# Substitutions in a minibinder against a Pseudomonas Apea-like HEPN domain-containing protein

Target sequence: MTQLSPLPAFPLSEAELEAAVGALIGRLVLLLSRFELNLDLCLGRLAGTGEAALLGPLVEQLTLKAKMDALRAMVARRCADDDACLREFNAWYGRMDRIRARRNAFIHGGWAFNYFSQEVSNLAPGLPGAITRKETRYSLPALEEEVATAEAAAREFGELRRRWGF

Starting minibinder: GYVKELYLVDDEDTGEEYYTIYVFDDEGKIVPYVPLRRSPEEFEDMSEEEVKERMIELYDEELEKYLEYLQ

Modelled complex:
Amino acid sequence: MTQLSPLPAFPLSEAELEAAVGALIGRLVLLLSRFELNLDLCLGRLAGTGEAALLGPLVEQLTLKAKMDALRAMVARRCADDDACLREFNAWYGRMDRIRARRNAFIHGGWAFNYFSQEVSNLAPGLPGAITRKETRYSLPALEEEVATAEAAAREFGELRRRWGF
Amino acid sequence: GYVKELYLVDDEDTGEEYYTIYVFDDEGKIVPYVPLRRSPEEFEDMSEEEVKERMIELYDEELEKYLEYLQ
Repeated sequence: MTQLSPLPAFPLSEAELEAAVGALIGRLVLLLSRFELNLDLCLGRLAGTGEAALLGPLVEQLTLKAKMDALRAMVARRCADDDACLREFNAWYGRMDRIRARRNAFIHGGWAFNYFSQEVSNLAPGLPGAITRKETRYSLPALEEEVATAEAAAREFGELRRRWGF
Repeated sequence: GYVKELYLVDDEDTGEEYYTIYVFDDEGKIVPYVPLRRSPEEFEDMSEEEVKERMIELYDEELEKYLEYLQ
């Protein structure tokens, strides 16, 4: 039933829950795609001006995890004597790595939608032979917060680059 | 046939962890489930295989109760 006033809320149908999850997953995918493009440019700059054109094809073949690991290694060398840089970078790296893993779970897993509880669940497919599979349950506000946190972490990358010059 | 799978749930809103069962049909779709939550602490000293067997028994009992209620 469509709400005619902004104040009362009605439970979402399972189809509406699915659409909301789809929109949130889409936001997450797009923000990580933009982040990966920025990461590619960052890696090219760190590698030096003479090699940027040659490195593009190689960097584009790396997984996001591999690109992030390459960045960490380069920052560790560039900022070897700067504890503040390393501390801030490593904290951000940990947050971004968790976000990357979460995006993978969202894309590769299944989803369940519960009208009565208004919860949405991410269902891991399970490894062959695994007895117990993993499920993560969210309210829509909790899932929205996960995506907002990811957007903030992606913005932090730019702030780190400006602050520390990489 | 239907496939029953054991899931360990991480509830992001409450921080709670519990076991549940999902049932899948031949197409991989979730068949309407019966609510079932059990704390991992109820299964202390049991193997994962034993937990799954016990949880399936509990699920079948809850399903039977639900079907009787609908009559």

All structures and binding rankings here were predicted by computation, and none was measured.

## 1. L8N+Y33H+E49K

This mutant ranked far lower than the starting design, the first baseline. Binder Leu8, in the first strand, had made backbone hydrogen bonds to target Arg133 and Glu135. Loop residue Tyr33 had grazed target Asn114, and helical Glu49 had rested against target Ile131. The mutant had no reliable predicted pose, leaving the cause unresolved.

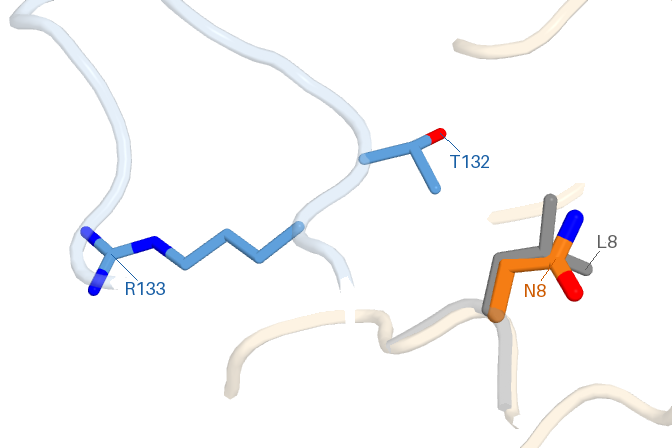
L8N near Thr132 and Arg133, with the old side chain gray, the new one orange and target residues blue. Only one of the repeated predictions is pictured each time, with dashes for its possible hydrogen bonds; the text counts only contacts that most of the models share.

## 2. D10E+P32L

The pair ranked lower than the baseline. Binder Asp10 had paired its backbone with target Glu135 and Arg137, whereas loop residue Pro32 had no persistent contact. No dependable complex emerged to explain the decline.

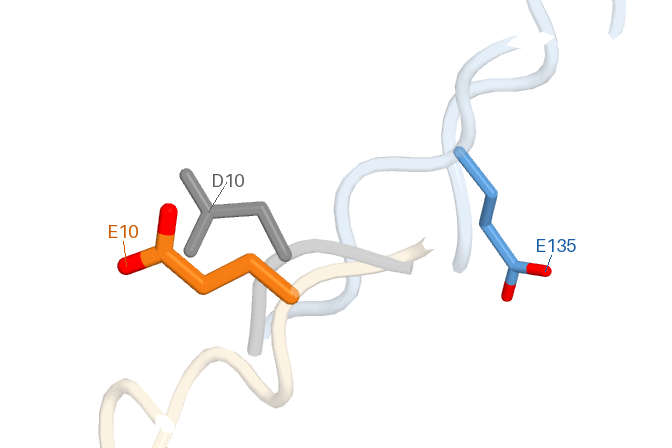
D10E, overlaid on the baseline pose, near target Glu135.

## 3. E12K+Y69R

These substitutions ranked higher and became the baseline. In the loop after the binder's first strand, Lys12 preserved the packing on target Thr136 and Tyr138 and the backbone bond to Arg137. Removing an acid near target Glu146 plausibly relieved repulsion, although the lysine lay near the target's positive Arg102. Binder position 69, in the helix, made no lasting contact before or after, but its contribution was not tested separately.

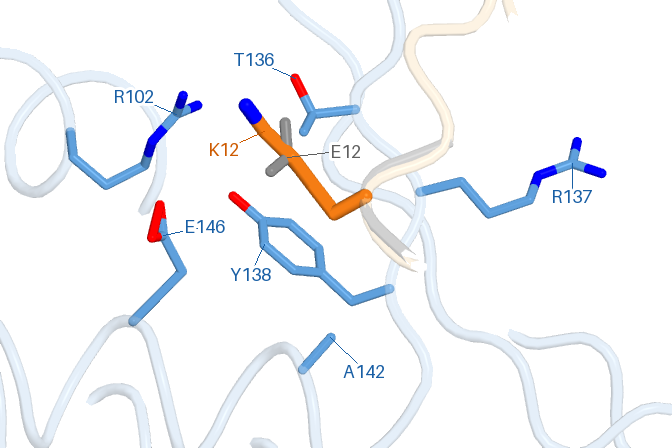
E12K among target Arg102, Thr136, Tyr138 and Glu146.

## 4. L8S+D10Y+D13Q

A lower rank followed. Binder Ser8 and Tyr10 maintained the strand pairing, and Lys12 gained a salt bridge to target Glu146. However, loop residue Gln13 only packed against target Tyr138 and Ser139, whereas Asp13 had hydrogen-bonded to that serine's side chain and backbone. The longer amide may have fitted this polar site poorly.

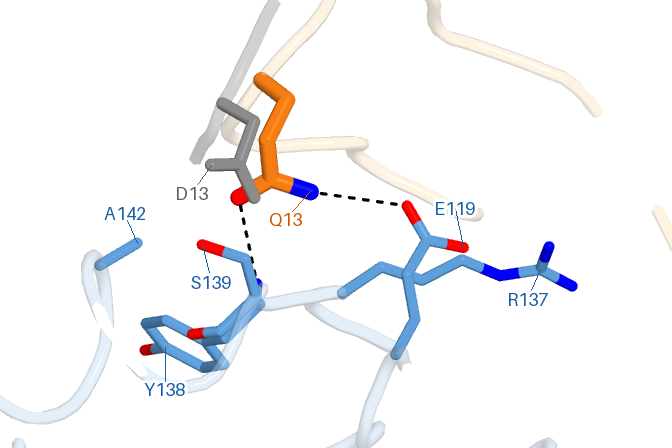
D13Q beside target Tyr138 and Ser139.

## 5. V9N+Y22S

The mutant fell far below the baseline. Binder Val9 had packed on target Glu135 and Arg137, while Tyr22, in the second strand, had hydrogen-bonded to both and covered target Leu123. Small polar replacements may have removed useful packing, but the pose was too uncertain to tell.

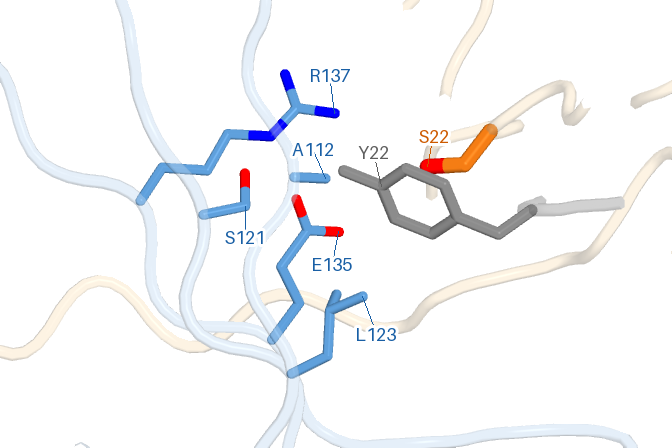
Y22S near target Leu123, Glu135 and Arg137.

## 6. E5A+Y18L+E48D

This combination ranked far lower. Binder Glu5 had formed a salt bridge with target Arg133, second-strand Tyr18 had hydrogen-bonded to target Arg137, and helical Glu48 had touched target Ile131. Alanine and leucine cannot supply those polar interactions, a possible explanation that no trustworthy pose was available to support.

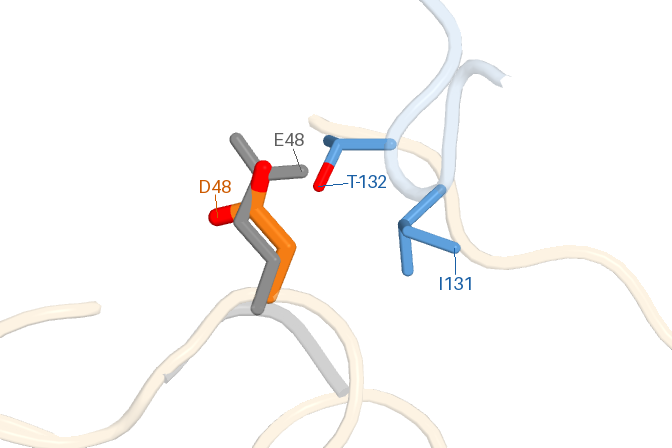
E48D, overlaid on the baseline pose, near target Ile131 and Thr132.

## 7. D10E

Alone, D10E left the rank essentially unchanged. The backbone bonds to target Glu135 and Arg137 survived, as expected of interactions that do not use the side chain. Binder Lys12 gained a salt bridge to target Glu146, while binder Tyr18 stopped packing on Arg137. Asp10 was retained.

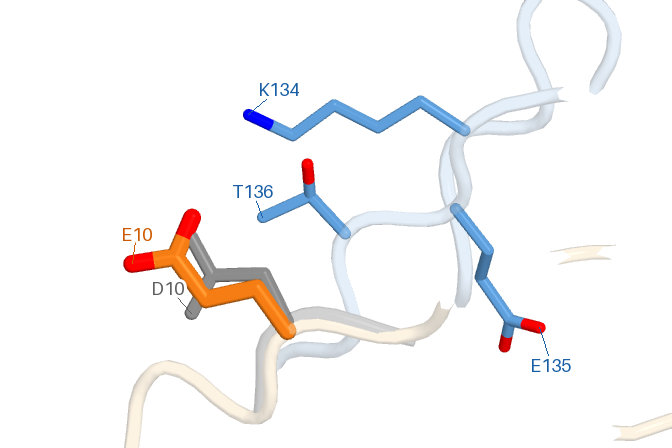
D10E beside target Lys134, Glu135 and Thr136.

## 8. D10E+K12Q

The two substitutions ranked level with the baseline and were not kept. Binder Glu10 formed a salt bridge with target Lys134. Neutral Gln12 kept the lysine's packing and backbone bond, added packing on target Arg137 and avoided the like charge of target Arg102. Position 12 therefore did not seem to require a positive charge.

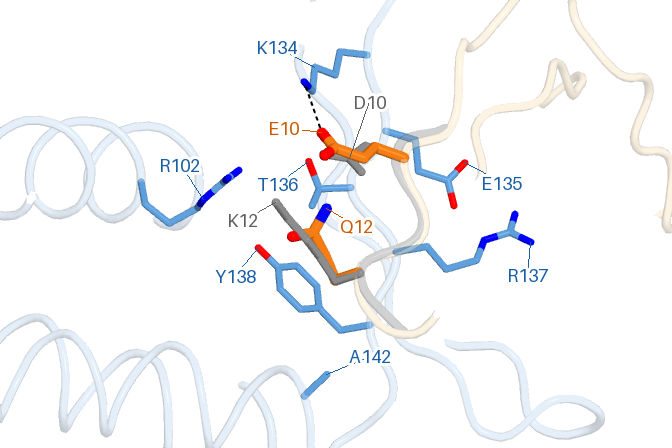
K12Q and D10E near target Arg102, Lys134, Thr136 and Tyr138.

## 9. E5D+L8F+K12R

Together these ranked lower. Binder Asp5 still formed a salt bridge with target Arg133, Phe8 kept the strand pairing, and Arg12 reached target Glu146 while remaining near Arg102. Elsewhere, binder Asp13 lost its bond to the backbone of target Ser139, and binder Tyr22 left target Leu123. Those losses may have outweighed the new salt bridge.

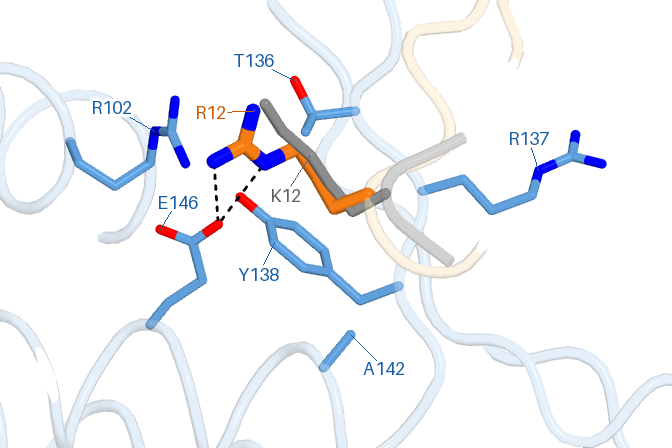
K12R near target Arg102, Tyr138 and Glu146.

## 10. V9I

Adding this single methyl group lowered the rank. Binder Ile9 still packed on target Glu135 and Arg137, and Asp10 gained contact with target Thr136. However, binder Tyr7 and Tyr22 lost their packing on target Leu123, and Tyr18 lost its packing on Arg137. The extra bulk apparently disturbed the neighboring aromatic rings.

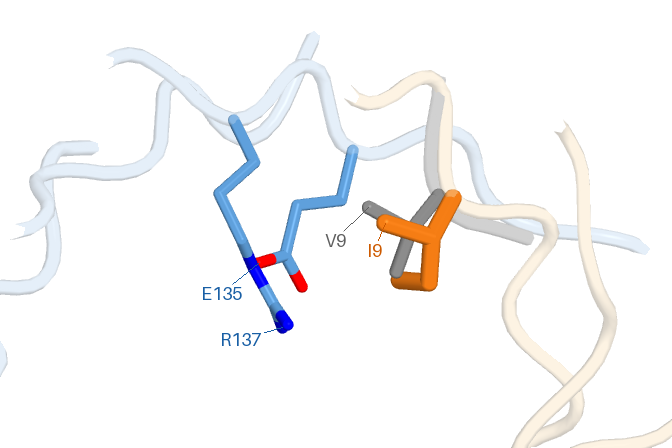
V9I against target Glu135 and Arg137.

## 11. Y22R

The mutant ranked higher and replaced the baseline. Like the tyrosine, binder Arg22 packed on target Leu123, but it formed a salt bridge with target Glu135 in place of a hydrogen bond and also bonded to Ser121. Binder Glu48 gained a hydrogen bond to target Thr132. A long side chain with a positive tip seemed to suit this partly nonpolar, partly acidic patch, despite target Arg137 nearby.

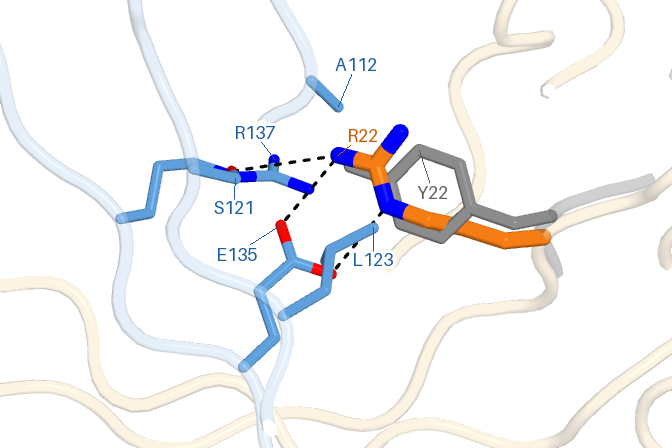
Y22R among target Ser121, Leu123, Glu135 and Arg137.

## 12. L6V+D10E

This pair placed lower than the baseline. Both binder positions kept their backbone bonds, Val6 still touched target Thr132, and the bridge from Lys12 to target Glu146 reappeared. Binder Tyr18, Arg22 and Arg37 lost interactions with target Arg137, Ser121 and Glu119, respectively. Because D10E had been neutral on the previous baseline, L6V was the likelier cause.

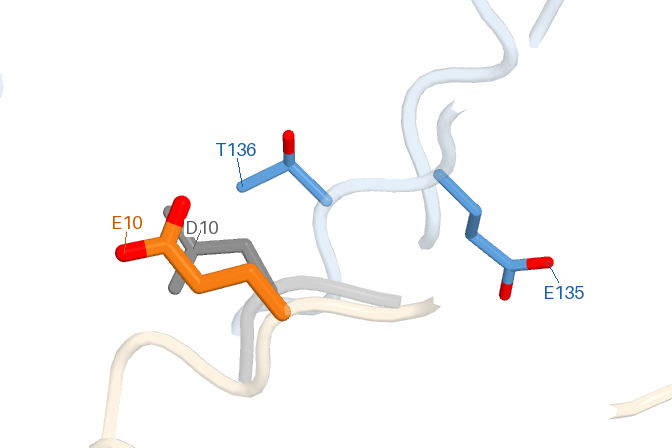
D10E beside target Glu135 and Thr136.

## 13. I30L+E48W+K52L

The rank dropped sharply. In a binder loop, Leu30 preserved the contact with target Ala112. In the helix, Trp48 spread across target Ile131, Thr132 and Arg133, while Leu52 lost the lysine's contact with Ile131. Binder Leu6 lost its packing on Thr132 and its backbone bond to Arg133, suggesting that the bulky indole pried open the end of the strand pairing.

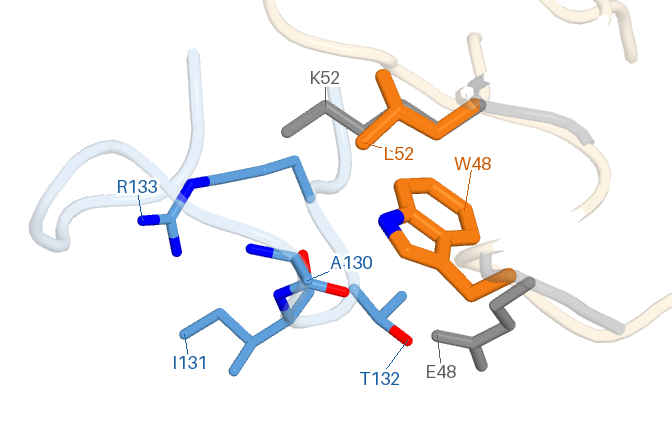
E48W and K52L near target Ile131, Thr132 and Arg133.

## 14. Y7H+R22M+P32L

The triple mutant ranked higher, so all three substitutions were carried forward. Binder His7 gave up much of the tyrosine's packing, but stayed against target Arg133 and hydrogen-bonded to Glu135. Met22 only brushed the target, abandoning the arginine's salt bridge. Leu32 grazed target Phe116, and its binder neighbors gained packing: Ile30 on target Asn114 and Phe116, and Tyr33 on Asn114. Replacing proline may have let this loop settle closer, although P32L had also been in the lower-ranked mutant 2 and was never isolated.

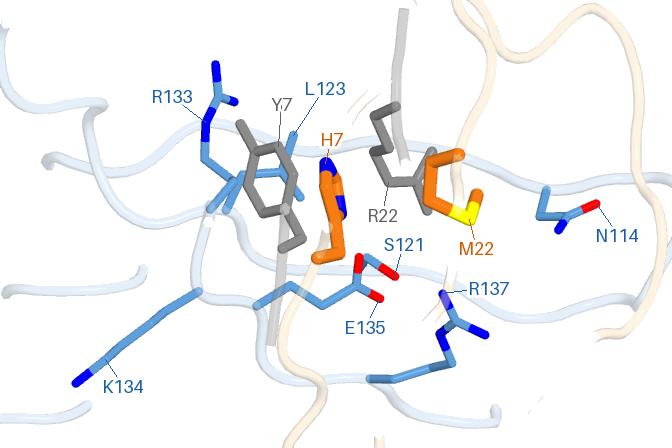
Y7H and R22M near target Asn114, Leu123, Arg133 and Glu135.

## 15. V9W+D13Y+R37N

These changes ranked far lower, and no credible pose was found. Tryptophan may have crowded the site of binder Val9 against target Glu135 and Arg137. The substitutions also removed the binder's Asp13, which had bonded to target Ser139, and loop residue Arg37, the salt-bridge partner of target Glu119.

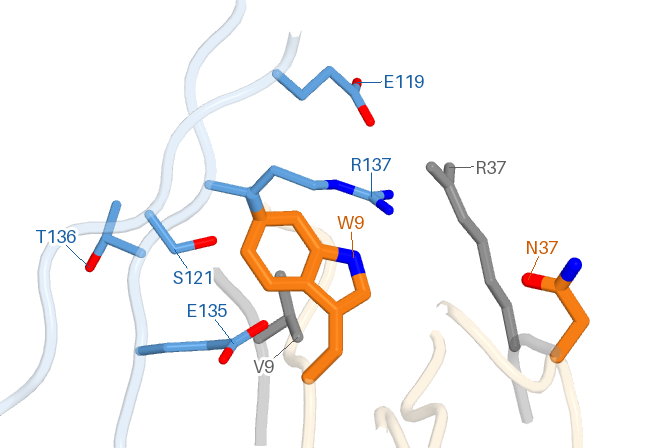
V9W and R37N near target Glu119, Glu135 and Arg137.

## 16. K52I

K52I ranked lower. Binder Ile52 packed on target Ile131 as the lysine had, and Glu48 gained hydrogen bonds to target Thr132. Farther away, binder Ile30 and Tyr33 lost target Phe116, and Tyr33 also lost Asn114. The binder may have tilted toward its helix contacts at the loop's expense.

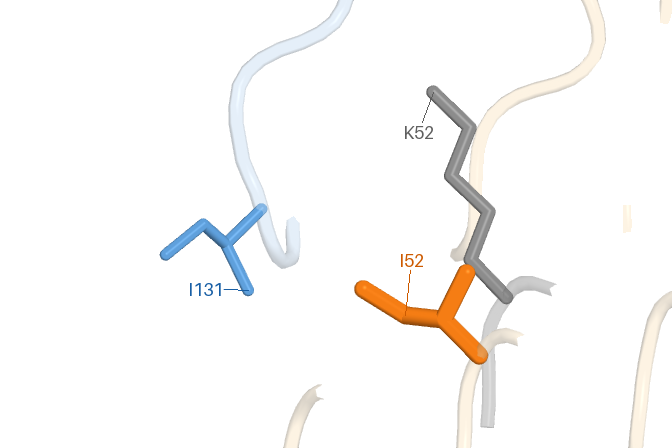
K52I against target Ile131.

## 17. H7E

With this substitution the design ranked far lower. Binder Glu7 still packed on target Arg133, but it put a negative charge beside target Glu135, where histidine had made a hydrogen bond. Repulsion within the paired strands was the probable cause.

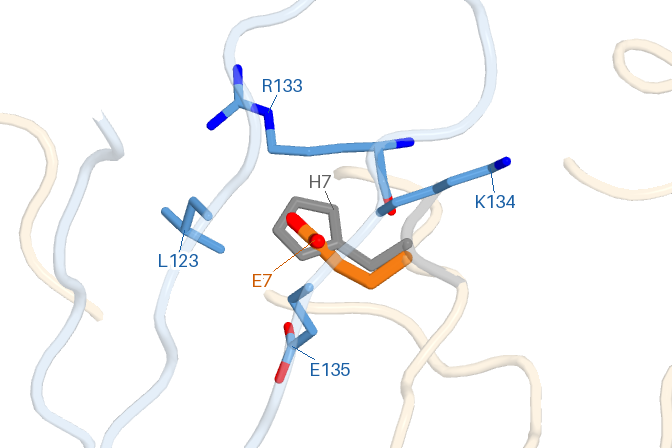
H7E beside target Arg133 and Glu135.

## What the predictions favor

The best design was mutant 14, which carried Y7H+E12K+Y22M+P32L+Y69R and ranked far higher than the start.

Final sequence: GYVKELHLVDDKDTGEEYYTIMVFDDEGKIVLYVPLRRSPEEFEDMSEEEVKERMIELYDEELEKYLERLQ

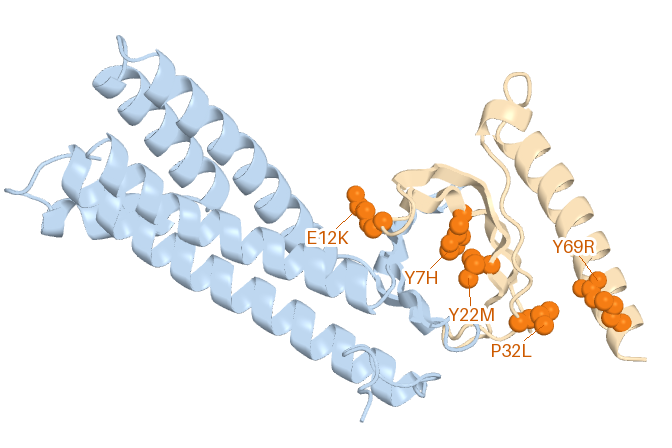
The final complex, with the target pale blue, the binder pale orange and side chains that differ from the start as orange spheres.

The predictions favored a binder whose positions 6, 8, 10 and 12 paired through the backbone with target Arg133, Glu135 and Arg137. Along this stretch, the preferred side chains were an acid at 5 for Arg133, leucine at 6, an uncharged hydrogen-bonding ring at 7 for Glu135, compact valine at 9, lysine or glutamine at 12 near Glu146, and aspartate at 13 for target Ser139. Position 10 accepted either acid.

Around that core, binder position 22 did well with long, flexible arginine or methionine. Binder Ile30 and Tyr33 covered the target's Asn114 and Phe116, Arg37 paired with target Glu119, and Glu48, Glu49 and Lys52 rested on target Ile131.

The clearest things to avoid, each tested alone, were an acid at binder position 7, the extra bulk of isoleucine at 9 and isoleucine in place of Lys52. Tryptophan at 48 and loss of Asp13 were suspect only from combined substitutions. New local contacts often failed to improve predicted binding when the strand pairing or packing elsewhere was lost.